The surface of FosB covered by this nanobody was made of two helices and the loop running out of one of them, a patch that mixed charged side chains with hydrophobic ones. FosB is a metallothiol transferase, here from a Bacillota bacterium. Nothing was tested at the bench: all structures and binding outcomes were computed.

Target sequence: MSIKGLNHITFAVADIDRAAEFYTQVLGAKLLVKGKKTVYLDLAGIWLAHNLEPGAKAAETYTHIAFSVAEEDLDTYRRRLQERGIQLRRDRIRNPREGRSLYFRDPDGHLLELHTKARADRIEYYQSTRGDMDFFDGGKEDG

Starting nanobody: DVQLVESGGGLVQPGGSLRLSCAASESISSINGMAWYRQGPGEQRELVAVILRDGETFYADSVKGRFTISRDNAKNMVYLLMSNLRPEDTAVYYCNRPFGRPWGQGTQVTVSS

Computed backbone of the complex, before any changes:
Amino acid sequence: MSIKGLNHITFAVADIDRAAEFYTQVLGAKLLVKGKKTVYLDLAGIWLAHNLEPGAKAAETYTHIAFSVAEEDLDTYRRRLQERGIQLRRDRIRNPREGRSLYFRDPDGHLLELHTKARADRIEYYQSTRGDMDFFDGGKEDG
Amino acid sequence: DVQLVESGGGLVQPGGSLRLSCAASESISSINGMAWYRQGPGEQRELVAVILRDGETFYADSVKGRFTISRDNAKNMVYLLMSNLRPEDTAVYYCNRPFGRPWGQGTQVTVSS
């Protein structure tokens, strides 16, 4: 028996039309379903659900969702976000082998990241630079 | 919510100019982006111009070179200077922060001879 993958992500939102606008216009999601209290979007094969919850408030913590983008596309996404007036969070200083990221919040305050490298790249970098970590089988297989 | 009141619209001939104003009920100095949108008859509202807190601006291709957005944080005002107006610029113009709610009533701009 096993978990087969990520099925969907659900966001609580104060305004479903606004959420649909943001995810389709900024991130290129495709609108699949729209009801009075719910919107379903497809983003790169991921099912995103946005449920209306008036008064809901996203946490101020570092908890976030990261989406993969190609390195050559990152500057285009940065410009698109800026052109739409989205505040970009300052990224931490990174070694080039860690990849590049953009951090920002959606209109309901959920923290999002666009990231250019994969899990395997990060683990390989840590294996070469961090003596304070334990590494286990399977970390490199996902690329 | 920040209340936004648009003004300065009117009837103008092609080639003319107008300056739209947007008065905010609260300080806009901490708001990163302020924007103007427009909606023509039977059309969806479209983004026209954005100005960021650092002064950087972005414009829709249809208005580049003709429209100028500006903001005065001390007065809580956002402006849109429209030059060389064309009949296709006819619309109700709205200001808001990007993805902001609610919308104001807008100000009508009509370009007609």
């Amino acid at each position: 028996m096993s978990i087969k993958g990520l099925n969907h992500i659900t966001f609580a939102v104060a305004d479903i039309d606004r959420a649909a606008e943001f995810y389709t216009q900024v991130l290129g999601a495709k609108l699949l379903v729209k009801g009075k209290k719910t919107v379903y979007l497809d983003l790169a094969g991921i099912w995103l659900a946005h449920n209306l919850e008036p008064g809901a408030k996203a946490a101020e913590t570092y908890t976030h969702i990261a989406f993969s983008v190609a390195e050559e596309d990152l500057d285009t996404y940065r410009r698109r976000l800026q052109e739409r007036g989205i505040q970009l969070r300052r990224d931490r200083i990174r070694n080039p082998r860690e990849g590049r990221s953009l951090y920002f919040r959606d209109p309901d305050g959920h923290l999002l990241e666009l990231h250019t490298k994969a899990r395997a790249d990060r683990i390989e970098y840590y294996q070469s630079t961090r003596g304070d970590m334990d590494f286990f089988d399977g970390g490199k297989e996902d690329g | 919510d920040v209340q936004l009141v648009e003004s300065g619209g009117g009837l103008v001939q092609p080639g003319g100019s107008l300056r739209l104003s947007c008065a905010a009920s609260e300080s806009i100095s901490s708001i990163n982006g302020m924007a103007w949108y427009r909606q023509g008859p039977g059309e969806q509202r479209e983004l026209v111009a954005v100005i960021l807190r650092d002064g950087e601006t972005f414009y829709a291709d249809s208005v580049k070179g003709r429209f100028t957005i500006s903001r005065d944080n001390a007065k809580n005002m956002v402006y849109l200077l429209m030059s060389n107006l064309r009949p296709e610029d006819t619309a109700v113009y709205y200001c808001n922060r990007p993805f902001g709610r609610p919308w104001g009533q807008g100000t009508q701009v009509t370009v007609s001879s």

Residues are numbered sequentially along each chain, not by an antibody scheme. At the start, the binder's CDR1 and CDR2 lay along the target's Q82 to Q87, while CDR3 reached across to the helix carrying R18, E21 and F22. Each mutant was made from, and compared with, the best design so far, called the incumbent.

The first mutation, L52D, replaced a CDR2 leucine that only grazed the target's Q82 and G85. The mutant ranked far worse, and no reliable binding pose emerged. So light a contact hardly explains the loss, though a carboxylate may have been costly to bury there.

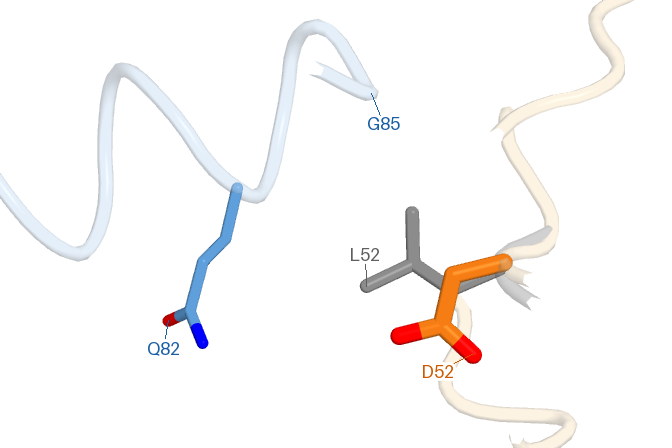
L52D overlaid on the earlier pose near the target's Q82 and G85, with the old side chain gray, the new one orange and target residues blue. The close-ups each come from a single predicted structure, whose polar contacts are dashed; a bond that most other predictions lack is treated as absent in the text.

G33L and R101M came together. The binder's G33, in CDR1, lay lightly against the target's G85, while R101, in CDR3, formed salt bridges with the target's D15 and E21 and packed on R18. The pair underperformed badly in silico and could not be placed with confidence. Crowding at 33 or the lost charge at 101 could have been responsible.

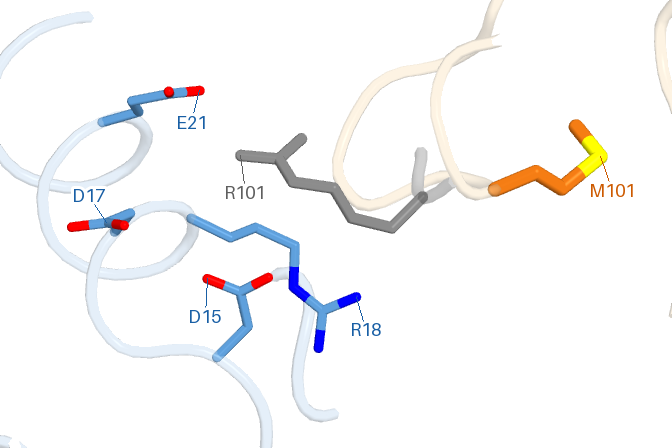
R101M overlaid on the earlier pose, with the target's D15, D17, R18 and E21.

N32D altered a CDR1 asparagine that hydrogen-bonded to the backbone of the target's G85 and packed on Q87. This mutant was predicted to bind more tightly and became the incumbent. The aspartate gave up that hydrogen bond, stayed against Q87 and formed a salt bridge with the target's R89. The backbones of the binder's R53 and D54 also gained hydrogen bonds to Q87, although CDR3 lost some packing. An acid probably suited the basic surroundings of this loop.

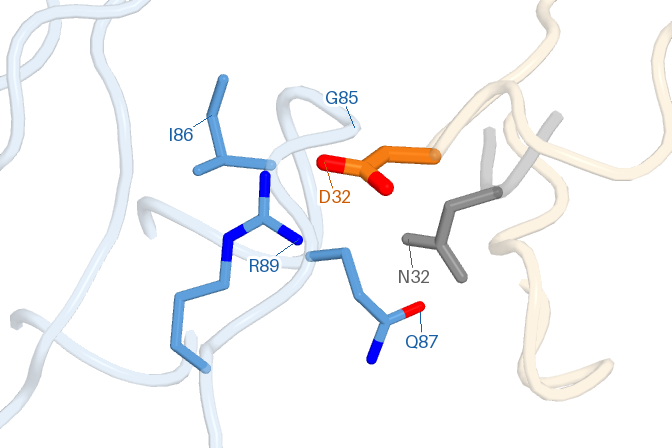
N32D with the target's G85, I86, Q87 and R89.

F58Y added a hydroxyl to a CDR2 ring that rested on the target's Q82 and E83. The ranking barely moved, and the incumbent stayed. Tyrosine kept the packing and added a hydrogen bond to Q82, which may have been worth little more than the bonds both groups could make with water.

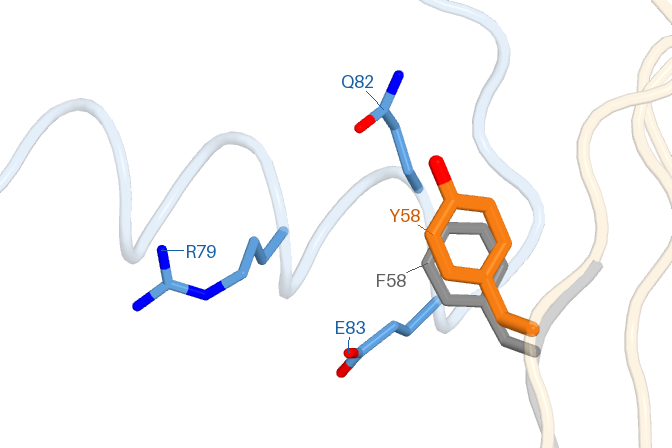
F58Y with the target's R79, Q82 and E83.

D32L was paired with F58G, changing both the binder's aspartate that met the target's Q87 and R89 and the ring that lay on Q82 and E83. The combination was computed to be strongly unfavorable, with no dependable pose. A salt bridge and an aromatic contact had been removed at once, so their costs could not be separated.

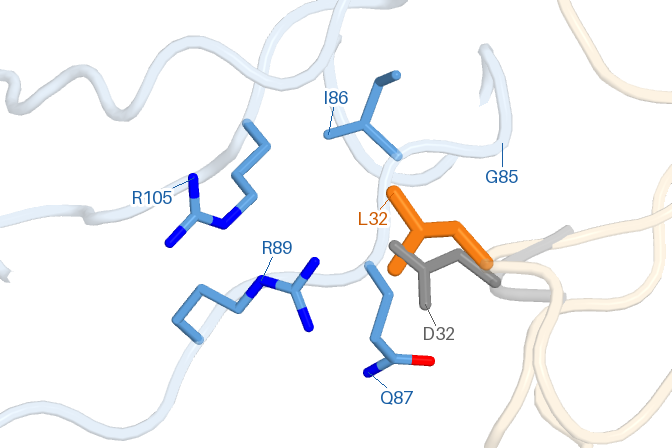
D32L overlaid on the earlier pose, with the target's G85, I86, Q87, R89 and R105.

G33L was then made alone, at the binder glycine that brushed the target's G85. It ranked far worse, and its position on the target was uncertain. A branched, nonpolar side chain probably fitted poorly against the loop's polar backbone. This mutation could by itself have accounted for the earlier result with R101M.

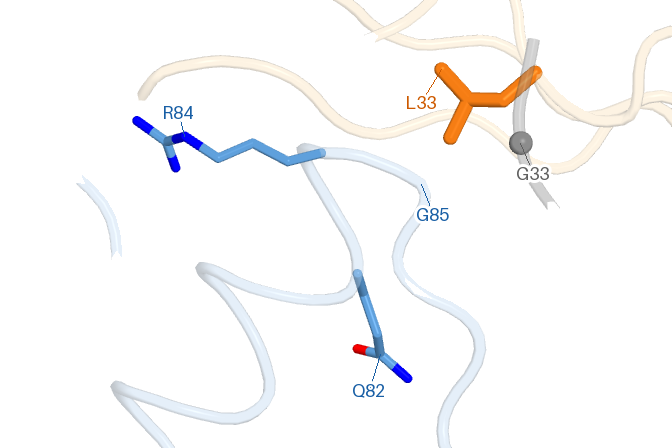
G33L with the target's Q82, R84 and G85.

D32E lengthened the binder's acid that packed on the target's Q87 and paired with R89. Predicted binding was essentially unchanged, so aspartate was kept. Glutamate still touched Q87 but lost the salt bridge, and the binder's R53 and D54 lost their hydrogen bonds to Q87. Meanwhile the binder's E56 paired with the target's R79, and F99 regained packing on the target's I86. These gains may have offset the losses, or negative charge may have mattered more than one particular pairing.

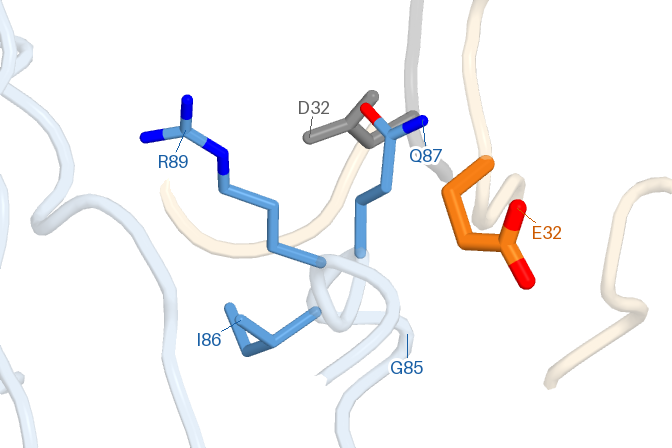
D32E with the target's G85, I86, Q87 and R89.

G33N put an amide on the binder glycine that skimmed the target's G85. The mutant outperformed the incumbent in silico and replaced it. Asparagine packed on G85 and hydrogen-bonded both to its backbone and to the target's Q87. The binder's L47 and CDR3 gained packing, while D32 and the CDR2 backbone gave up contacts with Q87. Since leucine is similar in size, the difference probably lay in the amide's ability to satisfy the loop's polar groups.

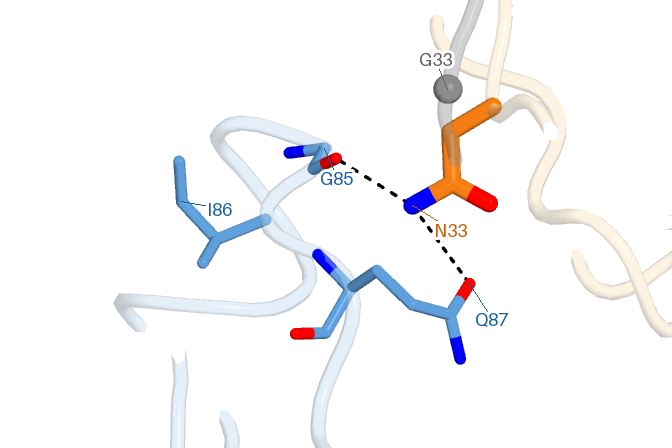
G33N with the target's G85, I86 and Q87.

F58Y was tried on this new background, where the binder's phenylalanine still lay on the target's Q82 and E83. It ranked about the same and was not retained. Tyrosine made the same packing contacts without a hydrogen bond, suggesting that the ring supplied whatever this position contributed.

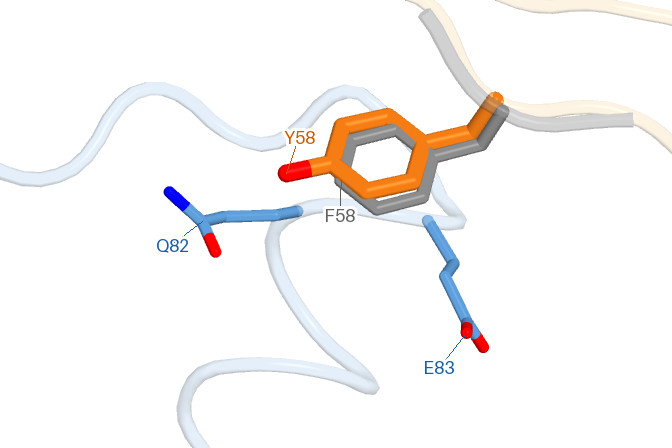
F58Y with the target's Q82 and E83.

V50Y and F99Y were introduced together. The binder's V50, in CDR2, lay loosely over the target's Q82 to G85, whereas F99, in CDR3, nestled among the target's R18, E21, F22, V26, I86 and P107. The mutant was predicted to bind much more weakly and had no convincing pose. Tyrosine may have been too large at 50, or its hydroxyl unwelcome in the largely hydrophobic pocket around 99; neither was tested alone.

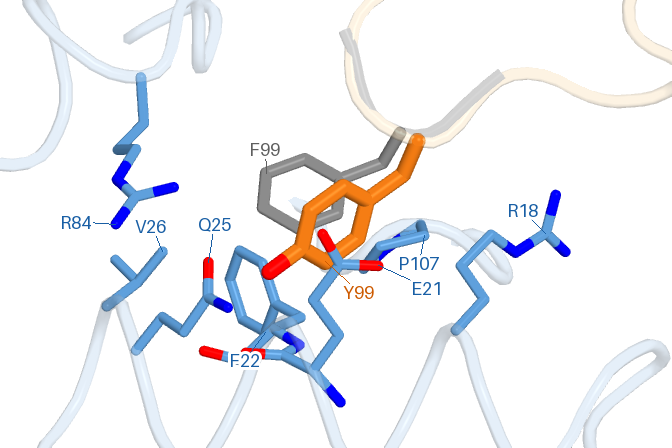
F99Y overlaid on the earlier pose, with the target's R18, E21, F22, Q25, V26, R84 and P107.

V50P changed only the binder valine that hovered over the target's Q82 to G85. It ranked far below the incumbent. Proline packed on G85, but the binder's N33 lost its packing there and its hydrogen bond to the target's Q87, and R101 came away from the target's R18. Proline lacks a backbone NH and may have distorted the strand that supports these neighboring contacts.

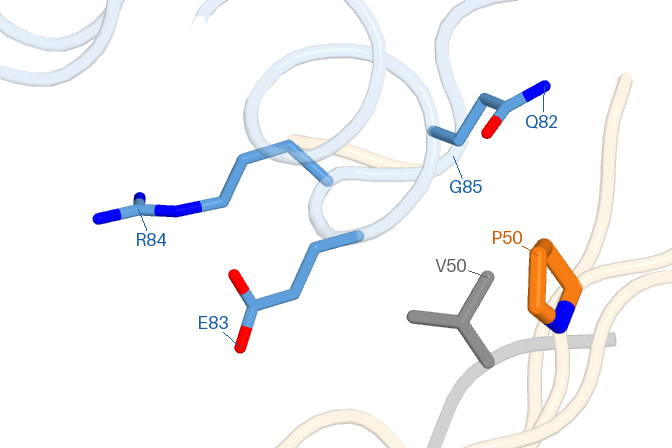
V50P with the target's Q82, E83, R84 and G85.

L52Y enlarged the binder's leucine, which by now packed on the target's Q82 and G85. The computed effect was neutral, and leucine stayed. The pose shifted, bringing tyrosine onto the target's I86 and Q87 and letting the binder's R53 pair with the target's E60, but the binder's N33 lost its hold on G85 and Q87. One set of contacts seems to have been traded for another of similar worth.

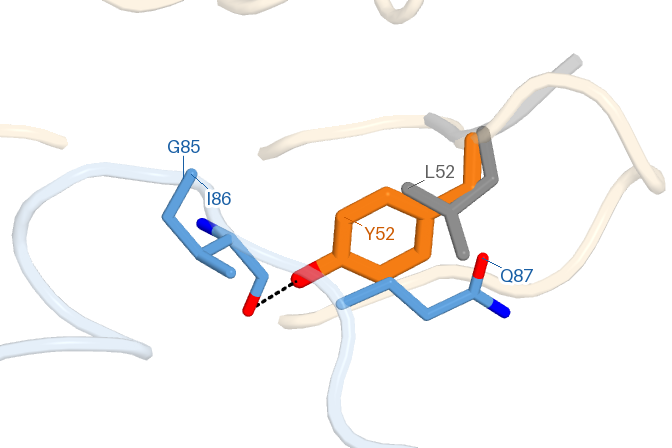
L52Y with the target's G85, I86 and Q87, the old binder overlaid on the new pose.

F99M substituted a flexible chain for the binder's ring in the pocket lined by the target's F22, V26, I86 and P107 and edged by R18 and E21. The change was computed to be highly unfavorable, and no trustworthy pose remained. Methionine is also hydrophobic, so the pocket probably needed the breadth and rigidity of the ring as well.

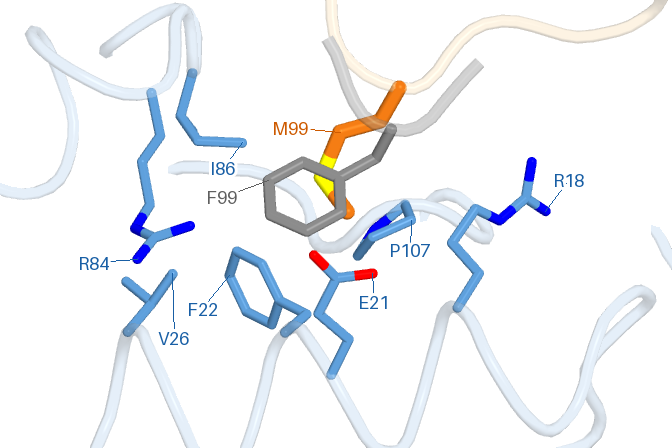
F99M with the target's R18, E21, F22, V26, R84, I86 and P107.

L52N made the binder's contact with the target's Q82 and G85 polar but uncharged. The mutant ranked better and took over as incumbent. In a shifted pose, asparagine packed on the target's Q87 and hydrogen-bonded to the backbone of L88. The binder's N33 exchanged its earlier hydrogen bonds for one to the Q87 backbone and packed on I86, while D32 reached the target's R105. Unlike aspartate, asparagine can donate a hydrogen bond to a backbone carbonyl, which may explain their different fates, although they were tried on different backgrounds.

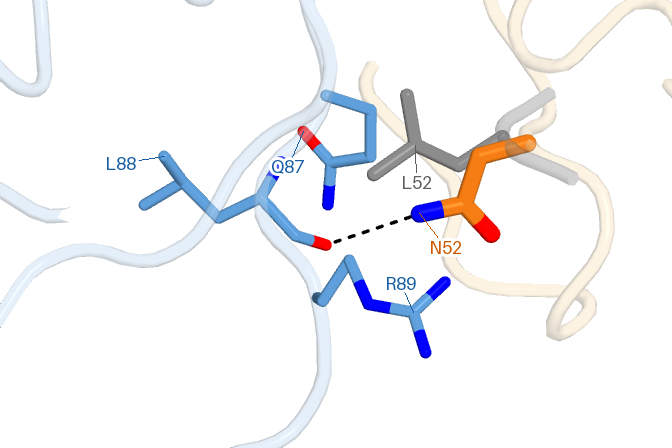
L52N with the target's Q87, L88 and R89, the old binder overlaid on the new pose.

N52Q added a methylene to the binder's amide that lay on the target's Q87 and bonded to the L88 backbone. It underperformed by a wide margin in silico. Glutamine still packed on Q87 but bonded to that residue's backbone instead. Despite some new packing elsewhere, the binder's N33, E56 and F58 lost contact with the target's I86, Q87 and E83, respectively. The longer reach probably pulled the interface out of register.

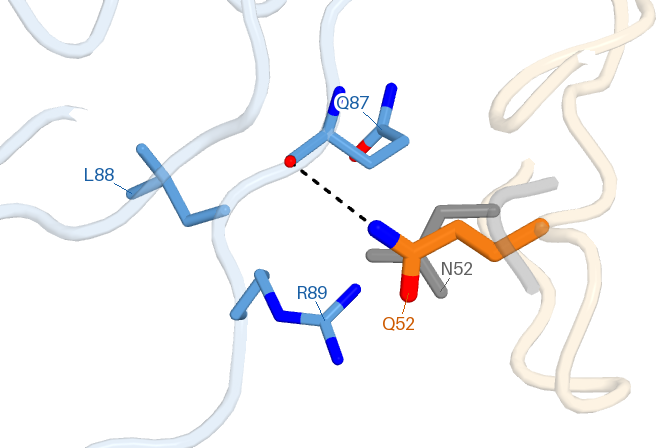
N52Q with the target's Q87, L88 and R89.

F58Y was revisited in the pose adopted with N52, where the binder's ring again touched the target's Q82 and E83. It ranked level with the incumbent and was set aside. Tyrosine now packed on Q82 alone, which suggests that the E83 contact counted for little.

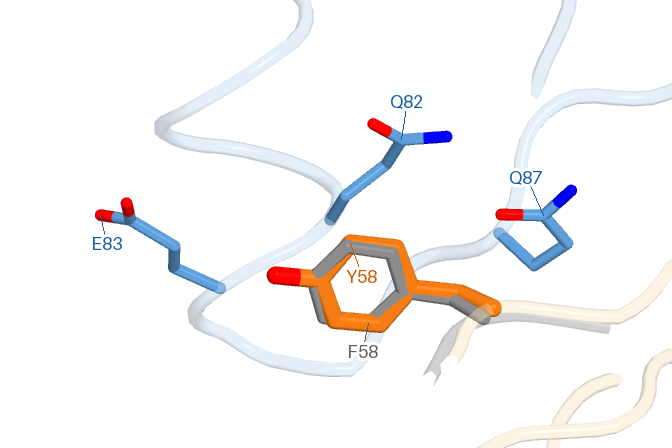
F58Y with the target's Q82, E83 and Q87.

N52T exchanged the binder's amide at the target's Q87 and L88 for a hydroxyl on a short, branched side chain. Predicted binding was much weaker, and the binder had no well-defined pose. Threonine may have been unable to reach the L88 backbone while lacking the packing surface of leucine or tyrosine.

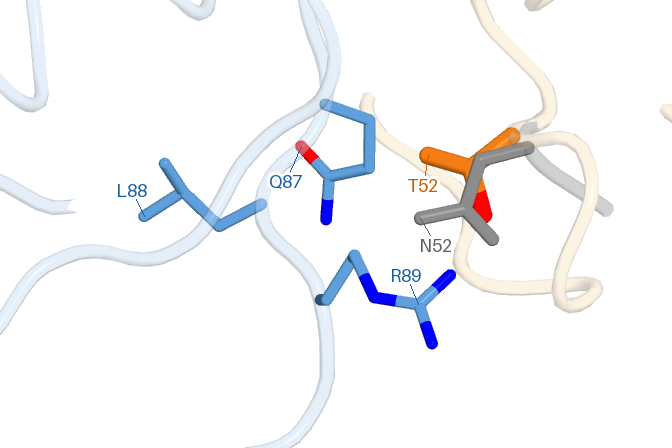
N52T overlaid on the earlier pose, with the target's Q87, L88 and R89.

R53S was combined with F58Y. The binder's R53, in CDR2, formed a salt bridge with the target's E60 but also sat near the like charge of R105, and the binder's F58 packed on the target's Q82 and E83. This mutant ranked better and became the incumbent. Serine hydrogen-bonded to the target's R89, and tyrosine rested on Q82. The binder's N52 and D54 gained hydrogen bonds to the backbone of the target's Q87 and R90, respectively, and P98 packed on I86. Because F58Y alone had been neutral on the same background, R53S was the likelier source of the gain, perhaps by relieving repulsion, though it was never tried by itself.

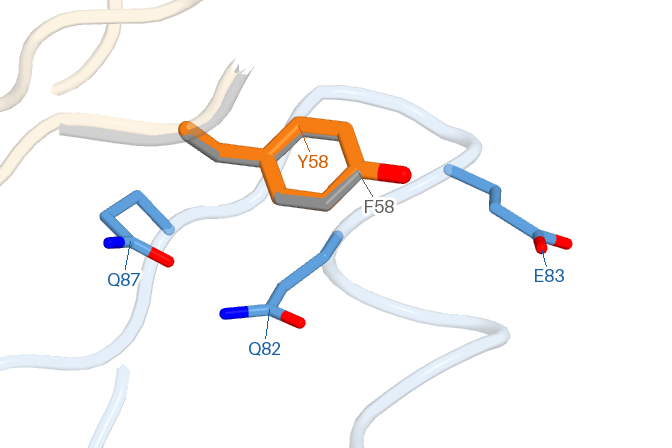
F58Y with the target's Q82, E83 and Q87.

That mutant was the best design overall. Carrying N32D, G33N, L52N, R53S and F58Y, it ranked far better than the starting nanobody, and its interface was predicted with confidence.

Final nanobody: DVQLVESGGGLVQPGGSLRLSCAASESISSIDNMAWYRQGPGEQRELVAVINSDGETYYADSVKGRFTISRDNAKNMVYLLMSNLRPEDTAVYYCNRPFGRPWGQGTQVTVSS

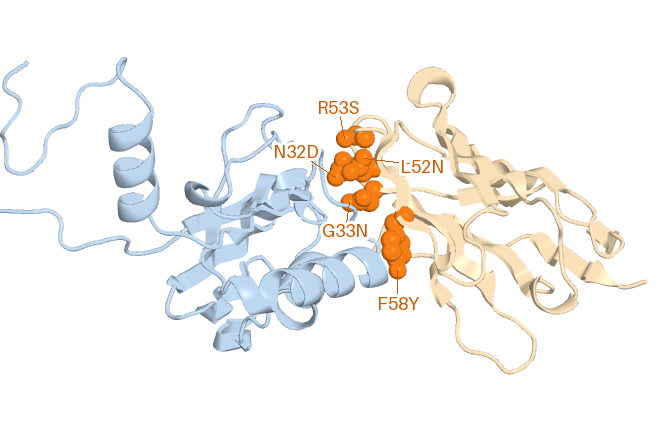
The final complex, with the target pale blue, the binder pale orange and side chains that differ from the start as orange spheres.

For this target, the predictions favored a hydrophobic anchor beside a strip of polar contacts. The anchor was the binder's F99, seated among the target's F22, V26, I86 and P107, with the binder's P98 packing alongside and R101 pairing with the target's E21. Along the target's G85 to L88, they favored asparagine at binder positions 33 and 52, where short amides could bond to the backbone. Facing the target's basic R89, R90 and R105, they favored acidic or small polar side chains: aspartate or glutamate at 32 and, less certainly, serine at 53. The binder's D54 and E56 also formed salt bridges there but were never varied. At 58, phenylalanine and tyrosine served about equally against the target's Q82.

The substitutions to avoid, by the same predictions, were leucine at binder position 33, proline in place of valine at 50, methionine at 99, and aspartate, glutamine or threonine at 52. Close chemical relatives often fared very differently, so each side chain appeared to need the right length and shape as well as the right polarity.